# Nanobody recognition of PTS sugar transporter subunit IIA

A surface of greasy side chains bordered by polar loops poses a double problem: a binder must cover the hydrocarbon while replacing any hydrogen bonds to water that it breaks. The site studied here, on PTS sugar transporter subunit IIA from Helcococcus kunzii, was such a surface. All structures, and all verdicts on whether a swap strengthened or weakened binding, came from computation rather than measurement.

Target sequence: MDKNLISIGFNAKGKEEAIREAGRLLKDNGYCNENYVDSMVETEKKLGPYIVITKNIAMPHARPEDGAKKSGFSIVRLKEPIEFGNKENDPVKVVIGLCAFTNEEHVNTMSQIAEMMLNPEKTEIIFNGDIEEFSKI

Starting nanobody (VHH): QVQLVESGGGLVQPGGSLRLSCAASRSISDLLFVGWYRQAPGKERESVASHWSTGSTNYADSVKGRFTISRDNAKNTVYLQMNSLKPEDTAVYYCTTIDRRNFHISWGQGTQVTVSS

A model of the two together, with the target as the first chain:
């Protein structure tokens, strides 16, 4: 995984800042525009804790028409866990920003994320690995 | 939230067959991913078979040619056909899904498969 899409130990004051860092990594690396990042935040406001997709992981996203340019994802490991309001899955330790350009690319990107979250070795890297270990993702 | 109920486990002799079922509380056409995982005593949980909404299917090397994942959209059910069972297939088998719309990951409670003479 490209280390420019990874932020380890990010000190977020709240869930919006965490979402914006995940979006910033995508924007700064050419995956989306600023409107997409704004839309990720607005989607969380509408859906609330539904973006907390499994234990300790939130996956904010927006629609391709909101400003996606190419498909990919970012990983933000928070310095301190944050309550997003999902009783089953909180606190959030990792935020995965999702950007998909087409429906087909969306599935391919989700395949990579799912393998990452459903494989114990890759899960260990996401929560506890150093930056060099992310090459294994 | 998708609720998953596995069934079809049990005791079987080596060389035998079992068919596991995973009933979903919502339409399985709304699922991005369905998968079967297993965990033997003292071991980590491992992927057995998976099926993606694109039609892509993957199997662990240890089960290729013996196990088949399939789905019946009308019954909202995912299946794992297990043939030529071996003692090393003994495990609790779990169904897992990813919701296409909100990307939530759901797990069933598991069903025991025991292969012994």
């Amino acid at each position: 995984m490209d280390k420019n899409l990874i932020s380890i130990g990010f000190n977020a004051k709240g869930k919006e800042e965490a979402i914006r860092e995940a979006g910033r990594l995508l924007k700064d690396n050419g995956y989306c525009n600023e409107n997409y990042v704004d839309s990720m935040v607005e989607t969380e406001k509408k859906l609330g804790p539904y973006i907390v997709i499994t234990k300790n992981i939130a996956m904010p996203h927006a629609r391709p028409e909101d400003g996606a340019k190419k498909s990919g994802f970012s990983i933000v490991r928070l310095k301190e866990p944050i309550e997003f309001g999902n009783k089953e899955n909180d606190p959030v330790k990792v935020v995965i920003g999702l950007c998909a350009f087409t429906n087909e690319e969306h599935v391919n990107t989700m395949s990579q994320i799912a393998e990452m979250m459903l494989n114990p070795e890759k899960t260990e890297i996401i929560f506890n690995g150093d930056i060099e270990e992310f090459s294994k993702i | 939230q998708v609720q998953l109920v596995e069934s079809g486990g049990g005791l079987v002799q080596p060389g035998g067959s079992l068919r596991l079922s995973c009933a979903a509380s919502r339409s399985i056409s709304d699922l991005l991913f369905v998968g079967w995982y297993r965990q033997a005593p003292g071991k980590e949980r491992e992927s057995v078979a998976s099926h993606w909404s694109t039609g892509s299917t993957n199997y662990a090397d240890s089960v290729k040619g013996r196990f088949t994942i399939s789905r019946d959209n009308a019954k909202n059910t995912v299946y794992l056909q297990m043939n030529s069972l071996k003692p090393e297939d003994t495990a609790v088998y779990y169904c897992t899904t990813i919701d296409r719309r909100n990307f939530h990951i759901s797990w069933g409670q598991g069903t025991q498969v025991t292969v012994s003479s």

Numbering runs sequentially along each chain, without an antibody scheme. Every swap was in the binder, and each variant was built on and compared with the reference, meaning the best design up to that point.

## The hydrophobic face and the backbone pairing

When introduced together, T54V and F103S were predicted to impair binding. The binder's CDR2 Thr54 had touched target Val107, while its CDR3 Phe103 had nestled among target Met59, His61, Leu98, His106 and Met110. The variant could not be placed reliably. Serine would leave that pocket largely empty, a likely cost, although neither swap was tested alone.

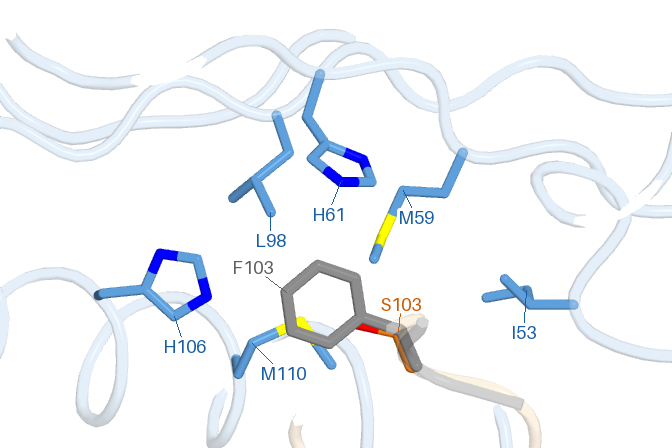
F103S overlaid on the earlier pose near target Met59, His61, His106 and Met110, with the old side chain gray, the new one orange and target residues blue. Only one of the repeated predictions is pictured each time, with dashes for its possible hydrogen bonds; the text counts only contacts that most of the models share.

Given L32I and I105V, the next variant was expected to fall short of the reference. Binder Leu32, in CDR1, had rested on target Met110. Binder Ile105, in CDR3, had hydrogen-bonded backbone to backbone with target Ile53 and leaned on the target's Thr54, Met117 and Leu118. Both swaps kept hydrophobic character, yet no dependable pose emerged to explain the result.

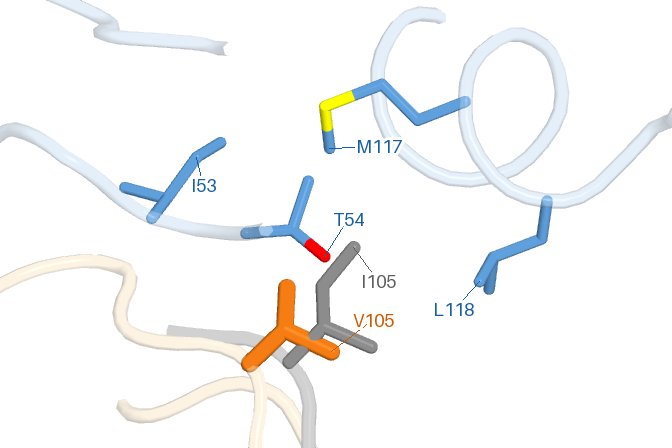
I105V beside target Ile53, Thr54, Met117 and Leu118.

With I105K alone, the reference remained the better predicted binder. The variant's position on the target was uncertain. Lysine would bring a charge to where isoleucine had met target Met117 and Leu118, and stripping water from that charge was probably costly.

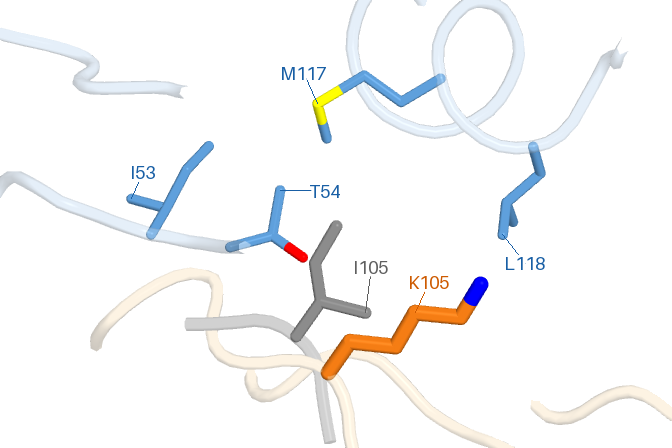
I105K with target Ile53, Thr54, Met117 and Leu118.

With W52Y and F103M in place, the modelled binder plausibly bound worse. Its CDR2 Trp52 had covered the target helix at Met110, Ser111 and Ala114. No convincing complex was obtained, but a smaller ring there and a flexible chain in place of Phe103 could each have loosened the fit.

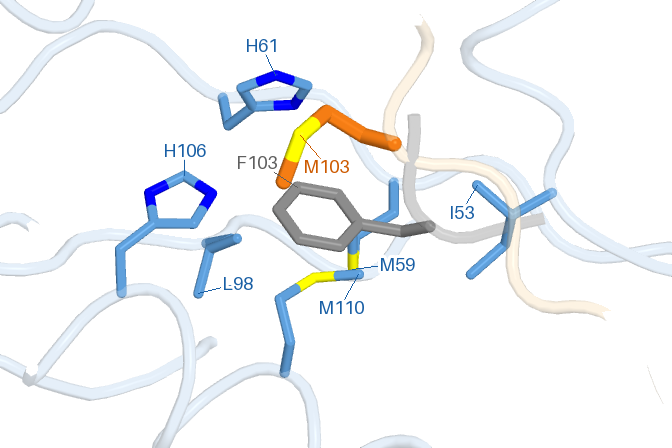
F103M among target Met59, His61, Leu98, His106 and Met110.

Introducing T54N and I105V improved predicted binding, and this variant became the reference. Binder Asn54 still touched target Val107. Binder Val105 kept the backbone bond to target Ile53 and contact with the target's Thr54 and Met117, but no longer reached Leu118. These contacts did not explain the gain. Since I105V had also accompanied L32I, its companion swap evidently mattered.

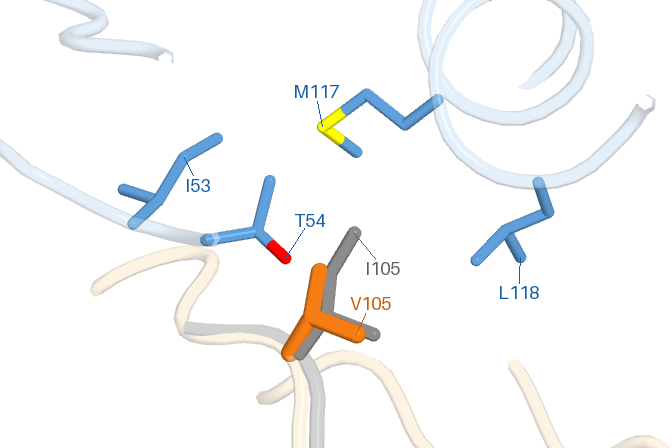
I105V alongside target Ile53, Thr54, Met117 and Leu118.

## The rim at target Tyr50 and the adjoining pocket

Given N54D and H104R, the variant was expected to fall far short of the reference, in which binder Asn54 touched target Val107 and CDR3 His104 lay against target Ile53. The prediction settled on no trustworthy pose. Each swap put a full charge beside a nonpolar residue, so either may have been responsible.

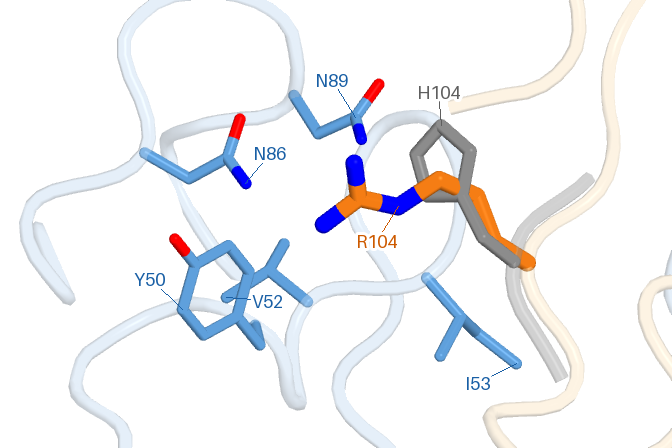
H104R superimposed on the earlier pose near target Tyr50, Val52 and Ile53.

Once H104Q was made, the reference was outperformed in the prediction, and the swap was carried forward. Where histidine had only touched target Ile53, glutamine lay against target Tyr50 and hydrogen-bonded to the backbone of Tyr50 and Val52. Its flexible, neutral amide apparently suited the exposed peptide groups, and this gain belonged to a single swap.

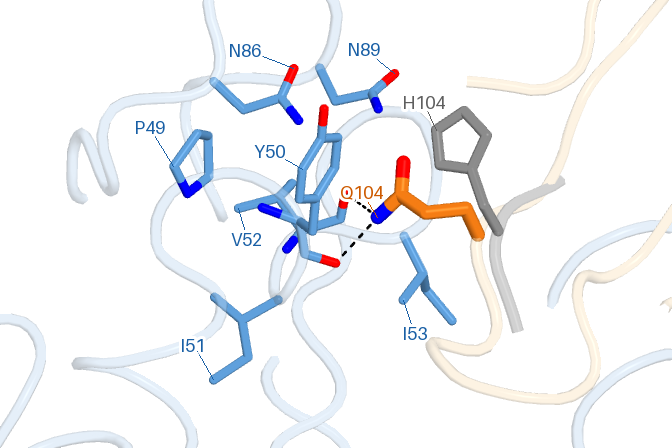
H104Q beside target Tyr50, Val52 and Ile53.

With N58K and F103Y in place, the binder plausibly bound better, as modelled, and both swaps entered the reference. Binder Tyr103 retained the phenylalanine's pocket contacts and added a hydrogen bond to target His106, while the binder's CDR3 Thr96 came to touch target Leu118. Neither residue at CDR2 position 58 engaged the target steadily. The new hydroxyl was therefore the likelier contributor, though it was not tested separately.

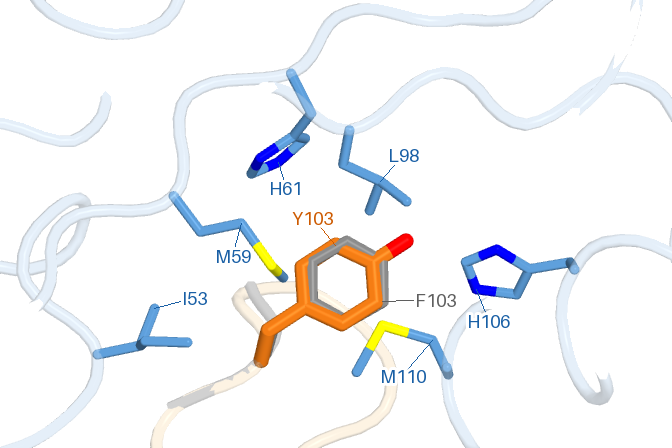
F103Y among target Met59, His61, Leu98, His106 and Met110.

When added to this binder, Q104R and V105I weakened predicted binding. Binder Arg104 touched target Ile53 and formed a salt bridge with target Glu88, but gave up glutamine's backbone bonds. Binder Ile105 reached target Met117 and Leu118, which valine in this reference did not, while binder Thr96 lost Leu118. An exposed salt bridge and extra packing seemingly could not repay those losses.

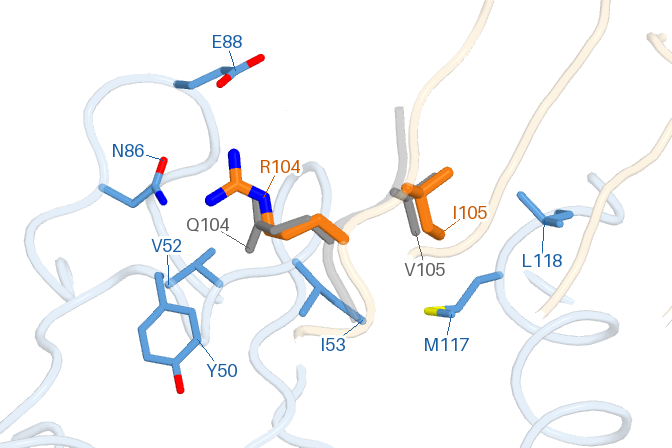
Q104R and V105I with target Tyr50, Ile53, Glu88, Met117 and Leu118.

## The helical face and its neighbors

Given W52H and Q104W, the variant was expected to trail the reference by a wide margin. Binder Trp52 had by now spanned target Val107, Met110, Ser111 and Ala114, whereas histidine reached only Ser111, hydrogen-bonding to it. Binder Trp104 touched target Tyr50 and Asn86 without glutamine's backbone bonds. The binder's framework Arg45 also lost a hydrogen bond to the backbone of target Leu118. Both swaps plausibly contributed.

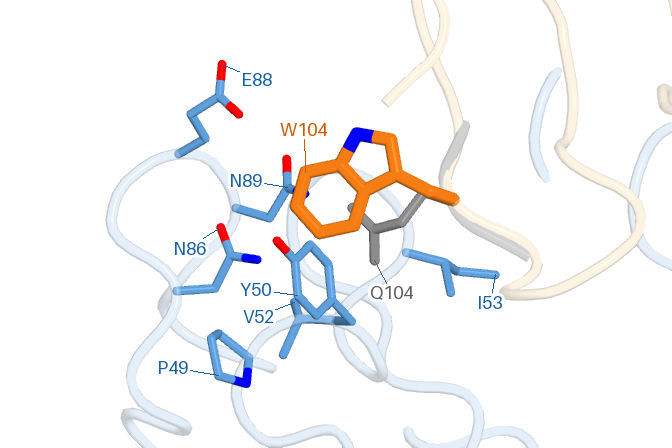
Q104W near target Tyr50, Val52, Ile53 and Asn86.

With W52Q alone, the reference stayed by far the better predicted binder. Glutamine merely grazed target Ser111, and the binder's Arg45 bond disappeared. Binder Phe33 and Ile98 picked up contact with target Ala114, but apparently could not replace the broad indole ring that had covered the helix.

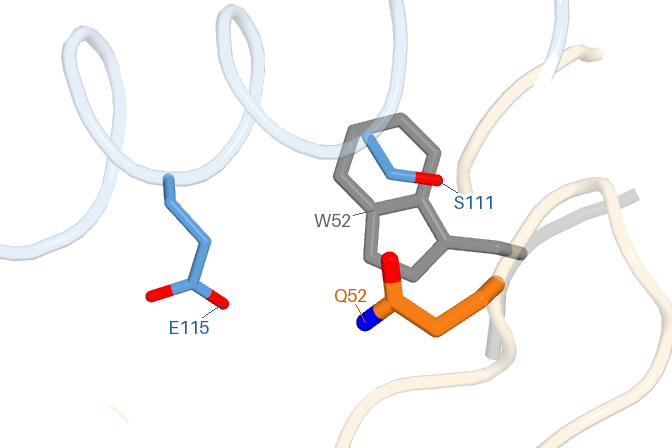
W52Q near target Ser111 and Glu115, with the old binder laid onto the new pose.

With Y103F and Q104R in place, the prediction pointed to much weaker binding. Binder Phe103 stayed in the pocket but lost all contact with target His106. Binder Arg104 lay on target Tyr50 and Ile53 without bonding to their backbone, and the binder's Arg45 and Thr96 let go of target Leu118. Hydrophobic contact alone seemed insufficient once these hydrogen bonds were gone.

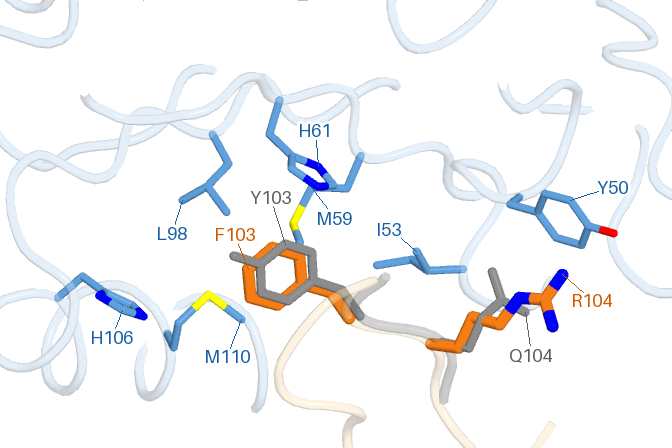
Y103F and Q104R with target Tyr50, Ile53, Met59, His106 and Met110.

Introducing L32I and I98T sharply impaired predicted binding. Binder Ile32 still touched target Met110, and CDR3 position 98 only brushed target Met110 and Ala114 before and after. The larger changes lay elsewhere: binder Trp52 lost target Val107 and Met110, and the Arg45 bond broke, although binder Lys58 gained a salt bridge to target Glu115. Altered branching or polarity may have shifted the loops, but neither swap could be singled out.

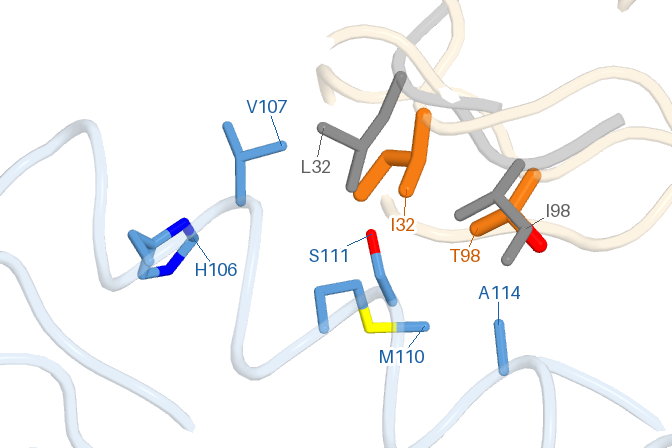
L32I and I98T near target Val107, Met110 and Ala114.

## The CDR3 contact surface

Given F33Y and Y103W, the variant was expected to fall well below the reference. In the binder's CDR1, Tyr33 touched target Leu118 just as phenylalanine had. Binder Trp103 kept target Met59, Leu98 and Met110 and gained Ile53, but lost His61 and His106, including the hydrogen bond. The bulkier ring apparently sat differently in the pocket.

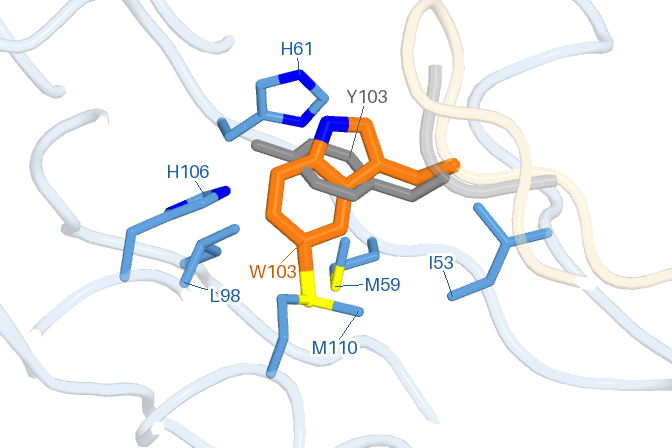
Y103W among target Ile53, Met59, His61, Leu98, His106 and Met110.

After T96D and Y103S, the reference remained much the stronger binder in the prediction. No reliable pose was found. Aspartate would put a charge where binder Thr96 had met target Leu118, and serine, despite its hydroxyl, was presumably too short either to fill the pocket or to reach target His106.

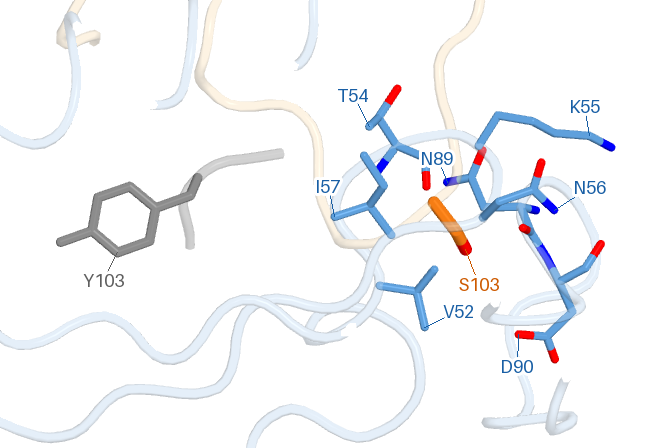
Y103S, with the variant laid onto the earlier pose, near target Val52, Thr54, Lys55 and Asn56.

With N54D and V105F in place, the modelled binder plausibly bound far worse. Binder Asp54 lost steady contact with target Val107. Binder Phe105 kept the backbone pairing and spread over the target's Ile53, Thr54, Ala114, Met117 and Leu118. However, binder Trp52 slipped off target Val107 and Met110 and the Arg45 bond vanished, while the Lys58 salt bridge to target Glu115 reappeared. The ring may have acted as a wedge, or the charge may have displaced CDR2.

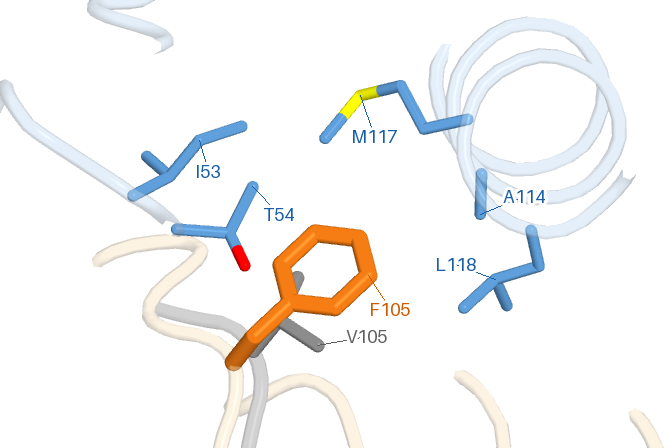
V105F against target Ile53, Thr54, Ala114, Met117 and Leu118.

When introduced alone, Y103W greatly reduced predicted binding. Tryptophan again touched target Met59, Leu98 and Met110 while missing His61 and His106. The binder's Arg45 and Thr96 also lost target Leu118, and its Gln104 no longer rested on target Tyr50. This swap therefore needed no help from F33Y to cause a large drop, probably because the ring fitted the pocket poorly.

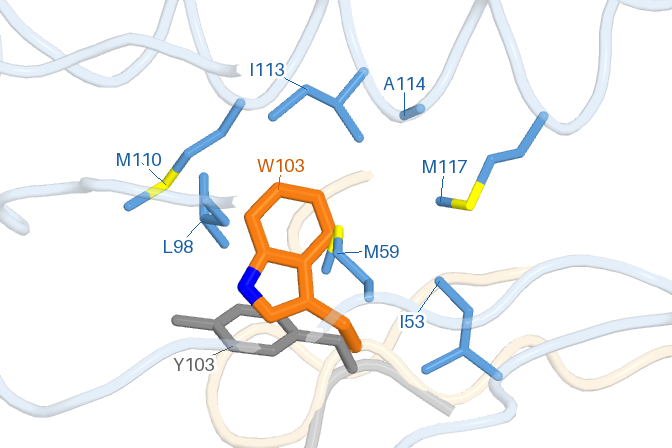
Y103W with target Ile53, Met59, Leu98 and Met110.

Given W52S, the variant was expected to lag far behind the reference. Serine in CDR2 scarcely reached target Ser111, and the binder's Arg45 and Thr96 both lost target Leu118. As with glutamine, new contacts from binder Phe33 and Ile98 to target Ala114 apparently could not make up for the missing indole.

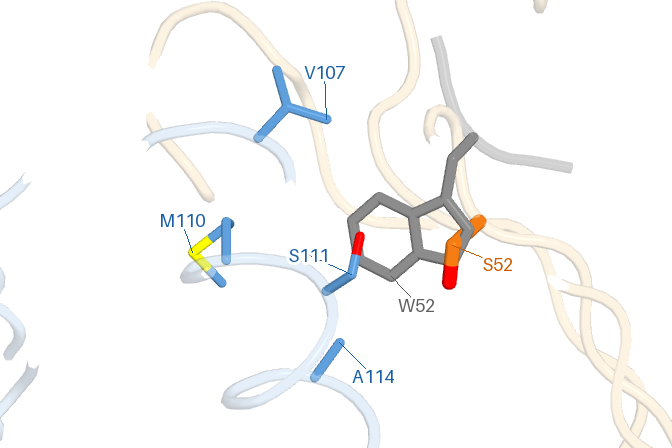
W52S facing target Val107, Met110, Ser111 and Ala114.

## What the target wants from a binder

The best design carried T54N, N58K, F103Y, H104Q and I105V. Its predicted binding was far better than that of the starting nanobody, with moderate confidence in the modelled interface.

Final sequence: QVQLVESGGGLVQPGGSLRLSCAASRSISDLLFVGWYRQAPGKERESVASHWSNGSTKYADSVKGRFTISRDNAKNTVYLQMNSLKPEDTAVYYCTTIDRRNYQVSWGQGTQVTVSS

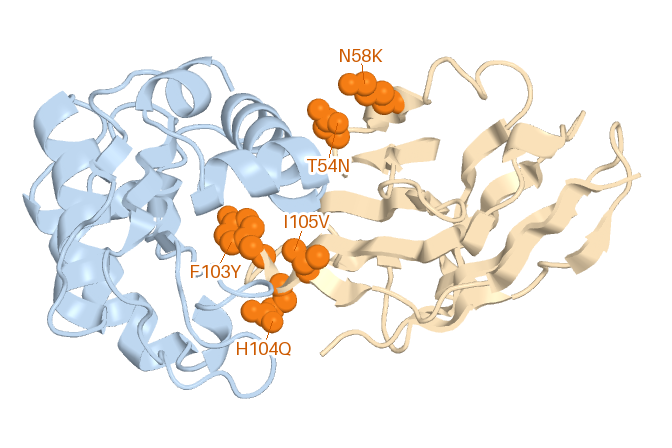
The whole final complex, with the target pale blue, the binder pale orange and side chains that differ from the start as orange spheres.

The predictions favored close-fitting aromatics supported by neutral hydrogen bonds. Binder position 52 called for tryptophan's broad face across the target helix from Val107 to Ala114. Position 103 did best with tyrosine, filling the pocket around target Met59, Leu98 and Met110 while bonding to His106. Position 104 favored glutamine, reaching the backbone of target Tyr50 and Val52. Position 105 suited a compact hydrophobic residue, with its backbone paired to target Ile53.

Around these, the favored design kept binder Leu32 on target Met110 and a neutral Asn54 on target Val107. The binder's Phe33, Tyr37, Thr96 and Trp107 gathered around target Leu118, whose backbone bonded to binder Arg45.

The predictions argued against shrinking Trp52, tryptophan at 103 and lysine at 105. From paired swaps only, they also disfavored serine or methionine at 103, arginine or tryptophan at 104, phenylalanine at 105, aspartate at 54 or 96, and isoleucine at 32. Extra packing or a new salt bridge brought no predicted benefit in variants that gave up the central contacts.